The target is the Thoeris protein ThsB TIR-like domain-containing protein from Halobacteria.

Target sequence: MSFNSRSSSNRRSEYRLFISHSWEYSDEYNRMVELLRDYPNFSFRNYSVPKVDEIDADTEEELEQALREDQIKPATVVIILGGMYVAHSKWIKKETILAEIESKPILGVTPRGNEQMPNFVEDHADQIVGWQGKSVVEGIRDLAD

Starting minibinder: MKLSKEEIEKLIKRLEYLIIIVAASDDPDERTENKKILEEIYDILKDVGAIDEKYIKLIHMVFGNN

This is the structural model for those sequences.
């Protein structure tokens, strides 16, 4: 009988994550979710999944409040995708600032391909990683601890 | 000179809102107008010793990038 699988696979290894989505849930967001889901021996709960469908949010202020209260506040690590900045700078800035207001550690992920990391994200991130599962998961574990 | 706990909490909430506007707004007039209000609220909170270091850092980053 194995006692190791019981104690190691339960509550302490489930990370609570916010992943930048800018209310569009772009391909970059979906690829990050898939990367984390497919990584072996890593368990997480995705707080970017839309509780917003259940909240009556008709204005930017209401969306910002839902972002803060329902998605960022319950997370332990906030992941900001630098590649989304060019198309979504307003919401990436809001996600980043709200994470800092809530005292959440920020993992910045560099843009895919040849794009440069935006200075805003680089300046605000606590750690920056590339698009490899090991790098992202290690970054999450380092910031959560 | 002295502010109640409730008054401090209201000013902190306004400060947070203003930091986001100054950082994220695409309208330079909106940024400029709200930057002035932000500075006034910051000075009040600083004078009563109610300003968390994280807000000092955030304001410097936001003002320095504008």
């Amino acid at each position: 009988m194995s006692f190791n699988s019981r104690s190691s696979s339960n509550r302490r290894s489930e990370y609570r994550l916010f992943i930048s989505h800018s209310w569009e849930y772009s391909d970059e967001y979906n690829r990050m979710v898939e990367l984390l889901r497919d990584y072996p021996n890593f368990s997480f709960r995705n707080y970017s999944v839309p509780k917003v469908d259940e909240i009556d949010a008709d204005t930017e202020e209401e969306l910002e409040q839902a972002l803060r209260e329902d998605q960022i506040k319950p997370a332990t690590v906030v992941i900001i995708l630098g590649g989304m900045y060019v198309a979504h700078s307003k919401w990436i800035k809001k996600e980043t600032i709200l994470a800092e207001i809530e005292s959440k550690p920020i993992l910045g992920v560099t843009p895919r391909g040849n794009e440069q990391m935006p200075n805003f994200v680089e300046d605000h991130a606590d750690q920056i990683v590339g698009w490899q599962g090991k790098s992202v998961v290690e970054g999450i574990r380092d910031l959560a601890d | 000179m002295k502010l109640s706990k409730e008054e401090i909490e209201k000013l902190i909430k306004r400060l947070e809102y203003l930091i986001i506007i100054v950082a994220a707004s695409d309208d330079p007039d909106e940024r400029t107008e709200n930057k002035k209000i932000l500075e006034e609220i910051y000075d009040i909170l600083k004078d009563v010793g109610a300003i968390d270091e994280k807000y000092i850092k955030l304001i410097h980053m936001v003002f320095g990038n504008n």

All structures and binding changes here are computed predictions, not laboratory measurements.

## Round 1: positions 13 and 54

K13V with K54R is predicted to be harmful. Valine removes a positive charge near the target's R68, and arginine keeps the lysine's hydrogen bonds to the target's S103 and I101 backbone. The binder's K57 even gains a salt bridge to target E100. These contacts don't explain the drop, and the starting design remains the parent.

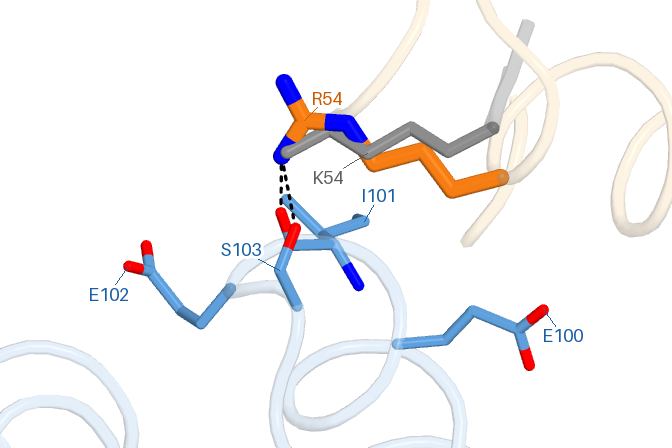
K54R beside target E100, I101 and S103, with the old side chain gray, the new one orange and target residues blue. Here and below, any dashes link polar atoms that lie close in one sampled model; the text counts only contacts that most of the models share.

## Round 2: positions 20 and 23

I20H plus A23Y scores far below the parent, and the binder can no longer be placed reliably. In the parent's first helix, I20 nestles among target E64, K94, I97, L98 and I101, while A23 lies against I97 and hydrogen-bonds to K93 through its backbone. Polar histidine may suit this largely greasy patch poorly, or tyrosine may be too bulky.

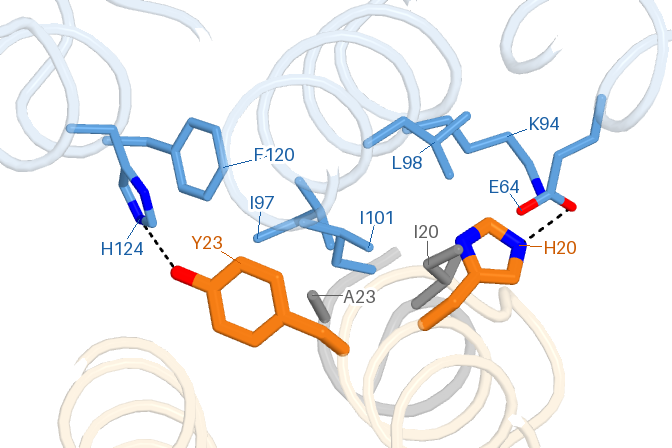
I20H and A23Y with target E64, K94, I97, L98 and I101.

## Round 3: positions 54 and 55

The pair K54N and Y55K, in the third helix, is predicted to be very harmful. N54 trades the lysine's hydrogen bonds to target I101 and S103 for one to the E100 backbone, perhaps because it is shorter. K55 also loses the tyrosine's faint contact with I101.

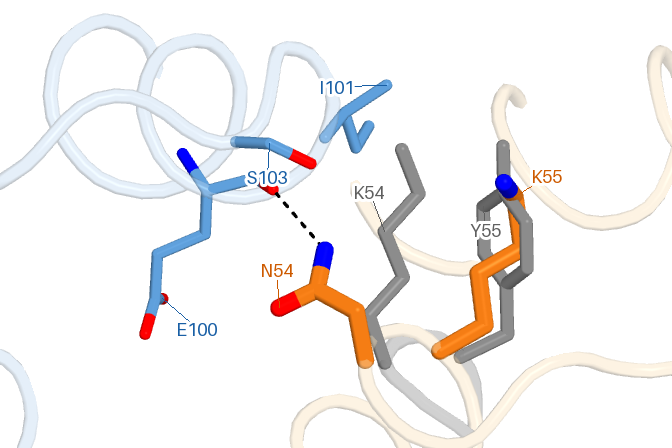
K54N and Y55K near target E100, I101 and S103.

## Round 4: positions 13, 19, 20 and 55

Together, K13Y, I19M, I20A and Y55N score far below the parent, leaving the binding position uncertain. Binder I19 and Y55 only graze the target, and K13 sits near a like charge. Stripping the well-packed I20 down to alanine is therefore the likeliest cause, though it isn't tested alone.

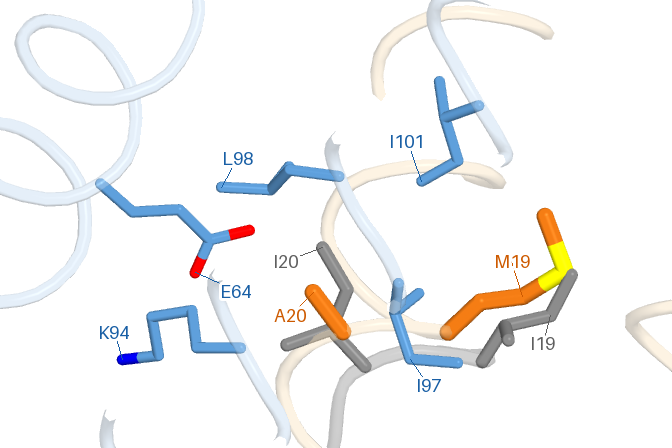
I20A and I19M facing target K94, I97, L98 and I101.

## Round 5: positions 24 and 54

A24M with K54I is predicted to do serious harm, and no dependable complex emerges. The parent's A24 fits against target K93 and K94, where methionine may lack room. At binder position 54, isoleucine has no polar group to replace the lysine's hydrogen bonds.

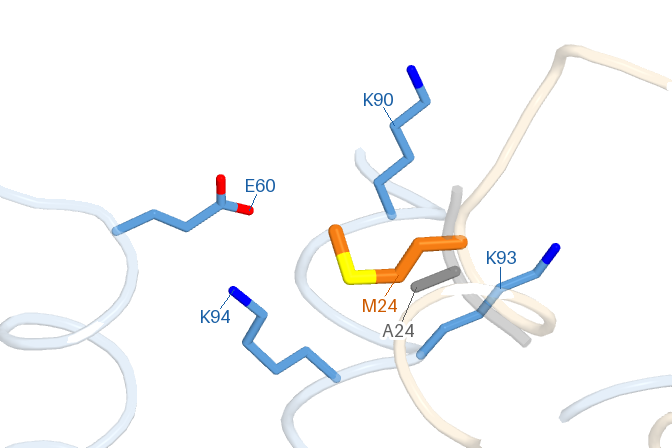
A24M alongside target K90, K93 and K94.

## Round 6: positions 16 and 20

The variant carrying E16K and I20V scores far below the parent and has no clear docking position. Binder E16 forms a salt bridge with target R68 and rests against I101, so lysine would turn an attraction into a repulsion. Valine also trims the hydrophobic side chain at 20, and this round can't separate the two effects.

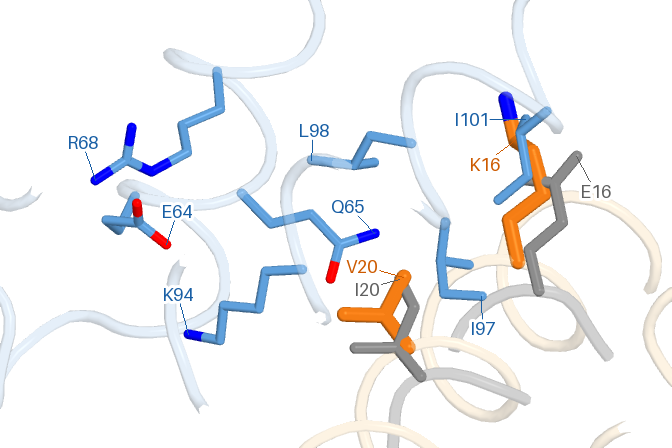
I20V and E16K with target R68, K94, L98 and I101.

## Round 7: positions 16 and 58

Combining E16S and L58Y is predicted to be very harmful, with the binder's placement unresolved. Serine can't form the salt bridge to target R68, and tyrosine may crowd the spot where binder L58 meets target E100.

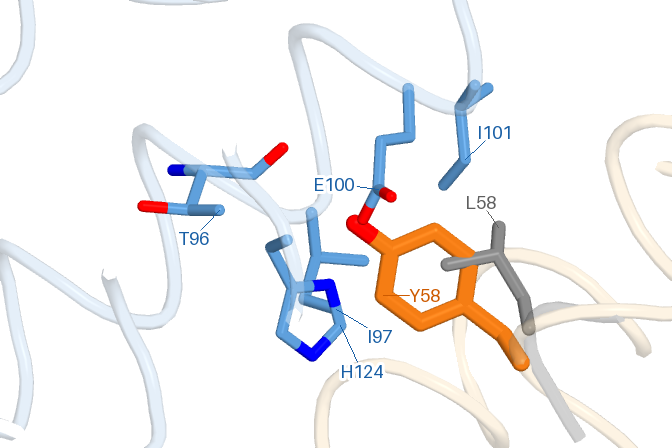
L58Y laid onto the parent's pose, near target I97, E100 and I101.

## Round 8: positions 20 and 26

I20V with D26E scores above the parent and takes its place. V20 has a smaller footprint than isoleucine, resting on target K94 and L98, and binder A23 and A24 lose their contacts with K93. In the binder's loop, the longer E26 reaches target K90, which aspartate did not steadily touch and whose positive charge suits an acid.

Either mutation could supply the gain. Since valine is tolerated here, E16K looks like the main problem in round 6.

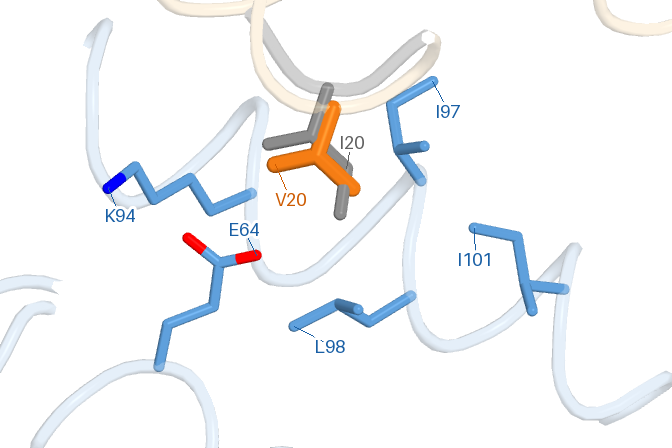
I20V among target E64, K94, I97, L98 and I101.

## Round 9: positions 16 and 54

E16F and K54I together fall far below the new parent, without a trustworthy bound structure. Both replace charged side chains with hydrophobic ones. That plausibly removes the polar anchors on either side of target I101: the salt bridge to R68 and the hydrogen bonds around S103.

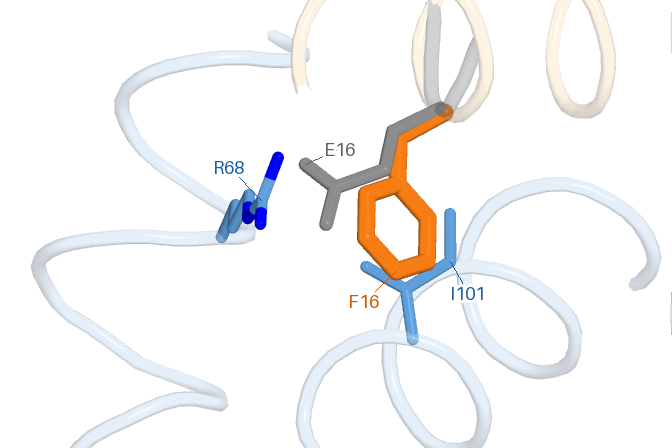
E16F laid onto the parent's pose, beside target R68 and I101.

## Round 10: positions 16 and 20

A large harmful effect is predicted for E16D with V20R, and the binder finds no convincing placement. Aspartate keeps the charge that pairs with target R68, though with less reach. Arginine is the more suspect change, putting a long, positive side chain where valine sits against target L98 and the positive K94.

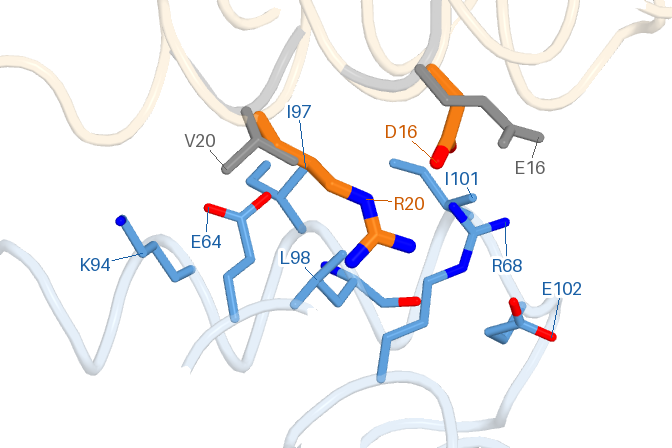
V20R and E16D laid onto the parent's pose, near target R68, K94 and L98.

## Round 11: positions 58 and 61

L58I plus M61L is predicted to be helpful, and both carry forward. In the parent, binder L58 touches target I97 and E100, whereas I58 touches E100 and I101. L61 keeps the methionine's contact with target H124 but leaves D123. Both positions stay hydrophobic, so a better shape match is a plausible explanation, though neither mutation is isolated.

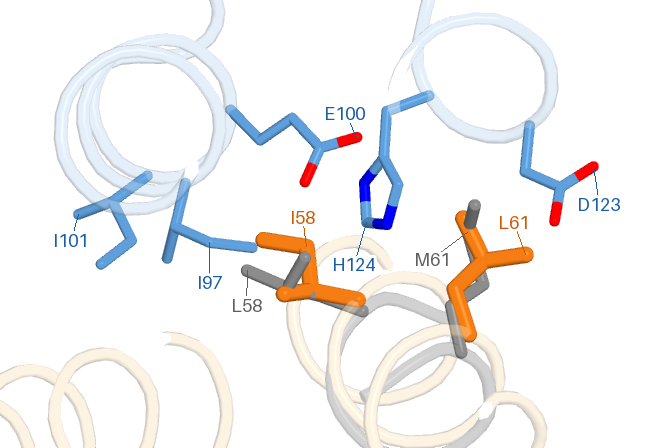
L58I and M61L against target I97, E100, I101, D123 and H124.

## Round 12: positions 26 and 55

With E26A and Y55W, the design scores far below the parent. Alanine gives up the contact with target K90, while tryptophan only brushes target I101. Elsewhere, binder V20 loses L98, K54 loses its hydrogen bond to S103, and K13 is no longer close to R68. Such scattered changes suggest that the whole binder shifts.

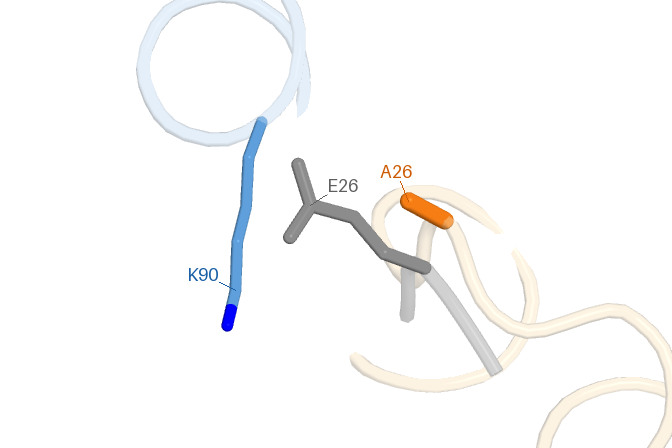
E26A next to target K90.

## Round 13: positions 23 and 24

A23L with A24P is predicted to be strongly harmful, and how the chains meet becomes unclear. The parent's alanines lie against target I97 and K94, respectively. Leucine may not fit that gap, and proline, which lacks a backbone NH, could distort the end of the binder's first helix.

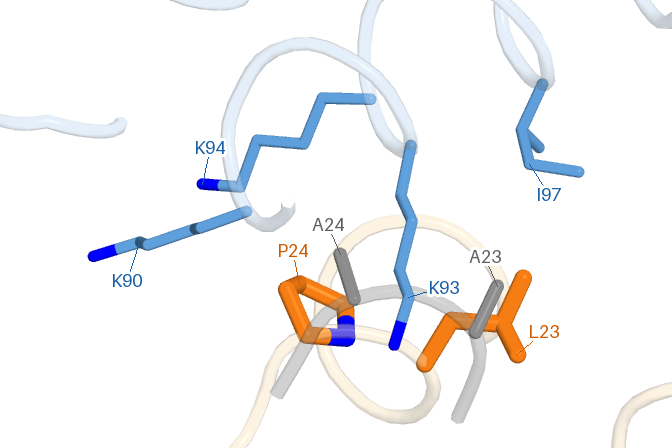
A24P and A23L opposite target K93, K94 and I97.

## Round 14: positions 16 and 65

Pairing E16Y with N65Q scores far below the parent and yields no reliable arrangement. N65Q is a mild change to a residue that only skims target D123 and H124. The likelier cause is tyrosine, which, like serine and phenylalanine earlier, can't form a salt bridge with target R68.

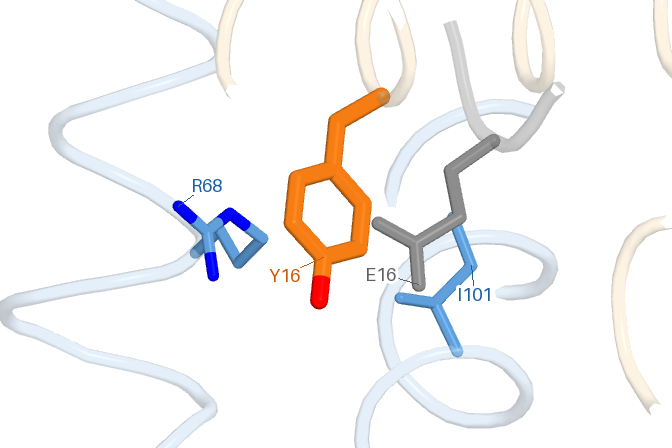
E16Y beside target R68 and I101.

## Round 15: positions 23, 24, 54 and 65

The set A23G, A24S, K54E and N65D is predicted to be very harmful, despite some new contacts. Binder D65 lies against target F120 and hydrogen-bonds to H124, albeit near the like-charged D123. Binder S24 adds target K93 to its K94 contact, and binder V62 gains I97.

However, G23 makes only glancing contacts and may loosen its helix. E54 keeps a hydrogen bond to target S103 but can't donate one to the I101 backbone. These losses may outweigh the gains.

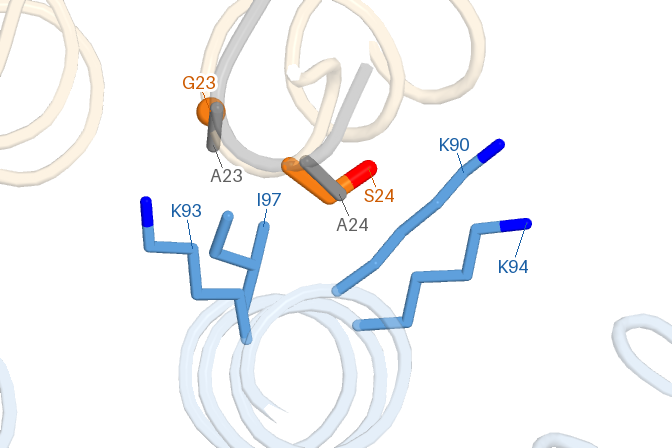
A24S and A23G near target K90, K93, K94 and I97.

## Round 16: positions 16, 36, 64 and 65

E16D, K36V, G64K and N65E together score above the parent, and all are kept. D16 preserves the salt bridge to target R68 and the contact with I101, which points to V20R as the trouble in round 10. Binder V36 and K64 make no lasting target contact, and binder K13 no longer sits close to R68.

The clearest addition is binder E65, which settles against target F120 and H124 and hydrogen-bonds to the histidine, despite the nearby negative D123. It may drive the gain, but D65 made similar contacts in a losing variant, so the credit is uncertain.

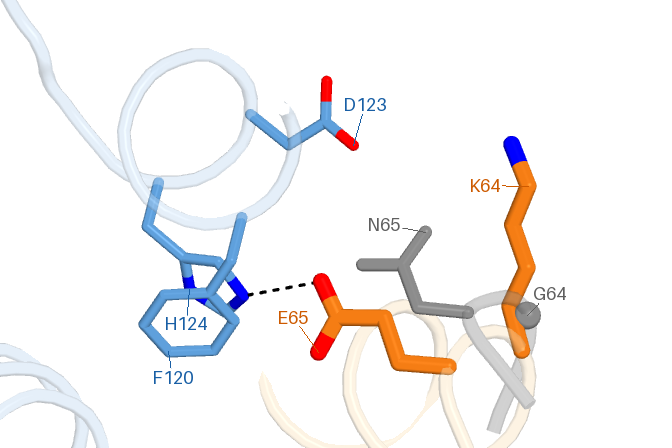
N65E and G64K near target F120, D123 and H124.

## The final design and what the predictions favor

The best design overall combines the mutations from rounds 8, 11 and 16. It scores far above the start, and its interface is predicted with confidence.

Final sequence: MKLSKEEIEKLIKRLDYLIVIVAASEDPDERTENKVILEEIYDILKDVGAIDEKYIKIIHLVFKEN

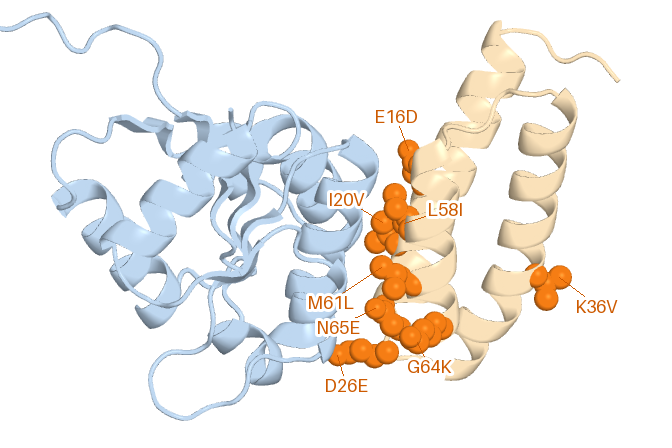
The final complex, with the target pale blue, the binder pale orange and side chains that differ from the start as orange spheres.

Every round changes several residues, so preferences at single positions are inferences. On the binder's first helix, the predictions favor an acid at 16 to pair with target R68, a branched hydrophobic residue at 20 against K94 and L98, and alanines at 23 and 24 against I97 and K94. Glutamate at 26 arrives with a gain, but its K90 contact is not evident in the final model.

On the third helix, they favor lysine at 54 to hydrogen-bond with target S103 and the I101 backbone. Aliphatic side chains suit 58 and 61, against E100 and H124, and glutamate at 65 extends the interface over F120 and H124.

The changes to avoid are losing the negative charge at 16, putting a polar or tiny residue at 20, adding bulk or helix breakers at 23 and 24, and replacing K54. Overall, the predictions favor modest adjustments to the hydrophobic center that leave its polar anchors intact.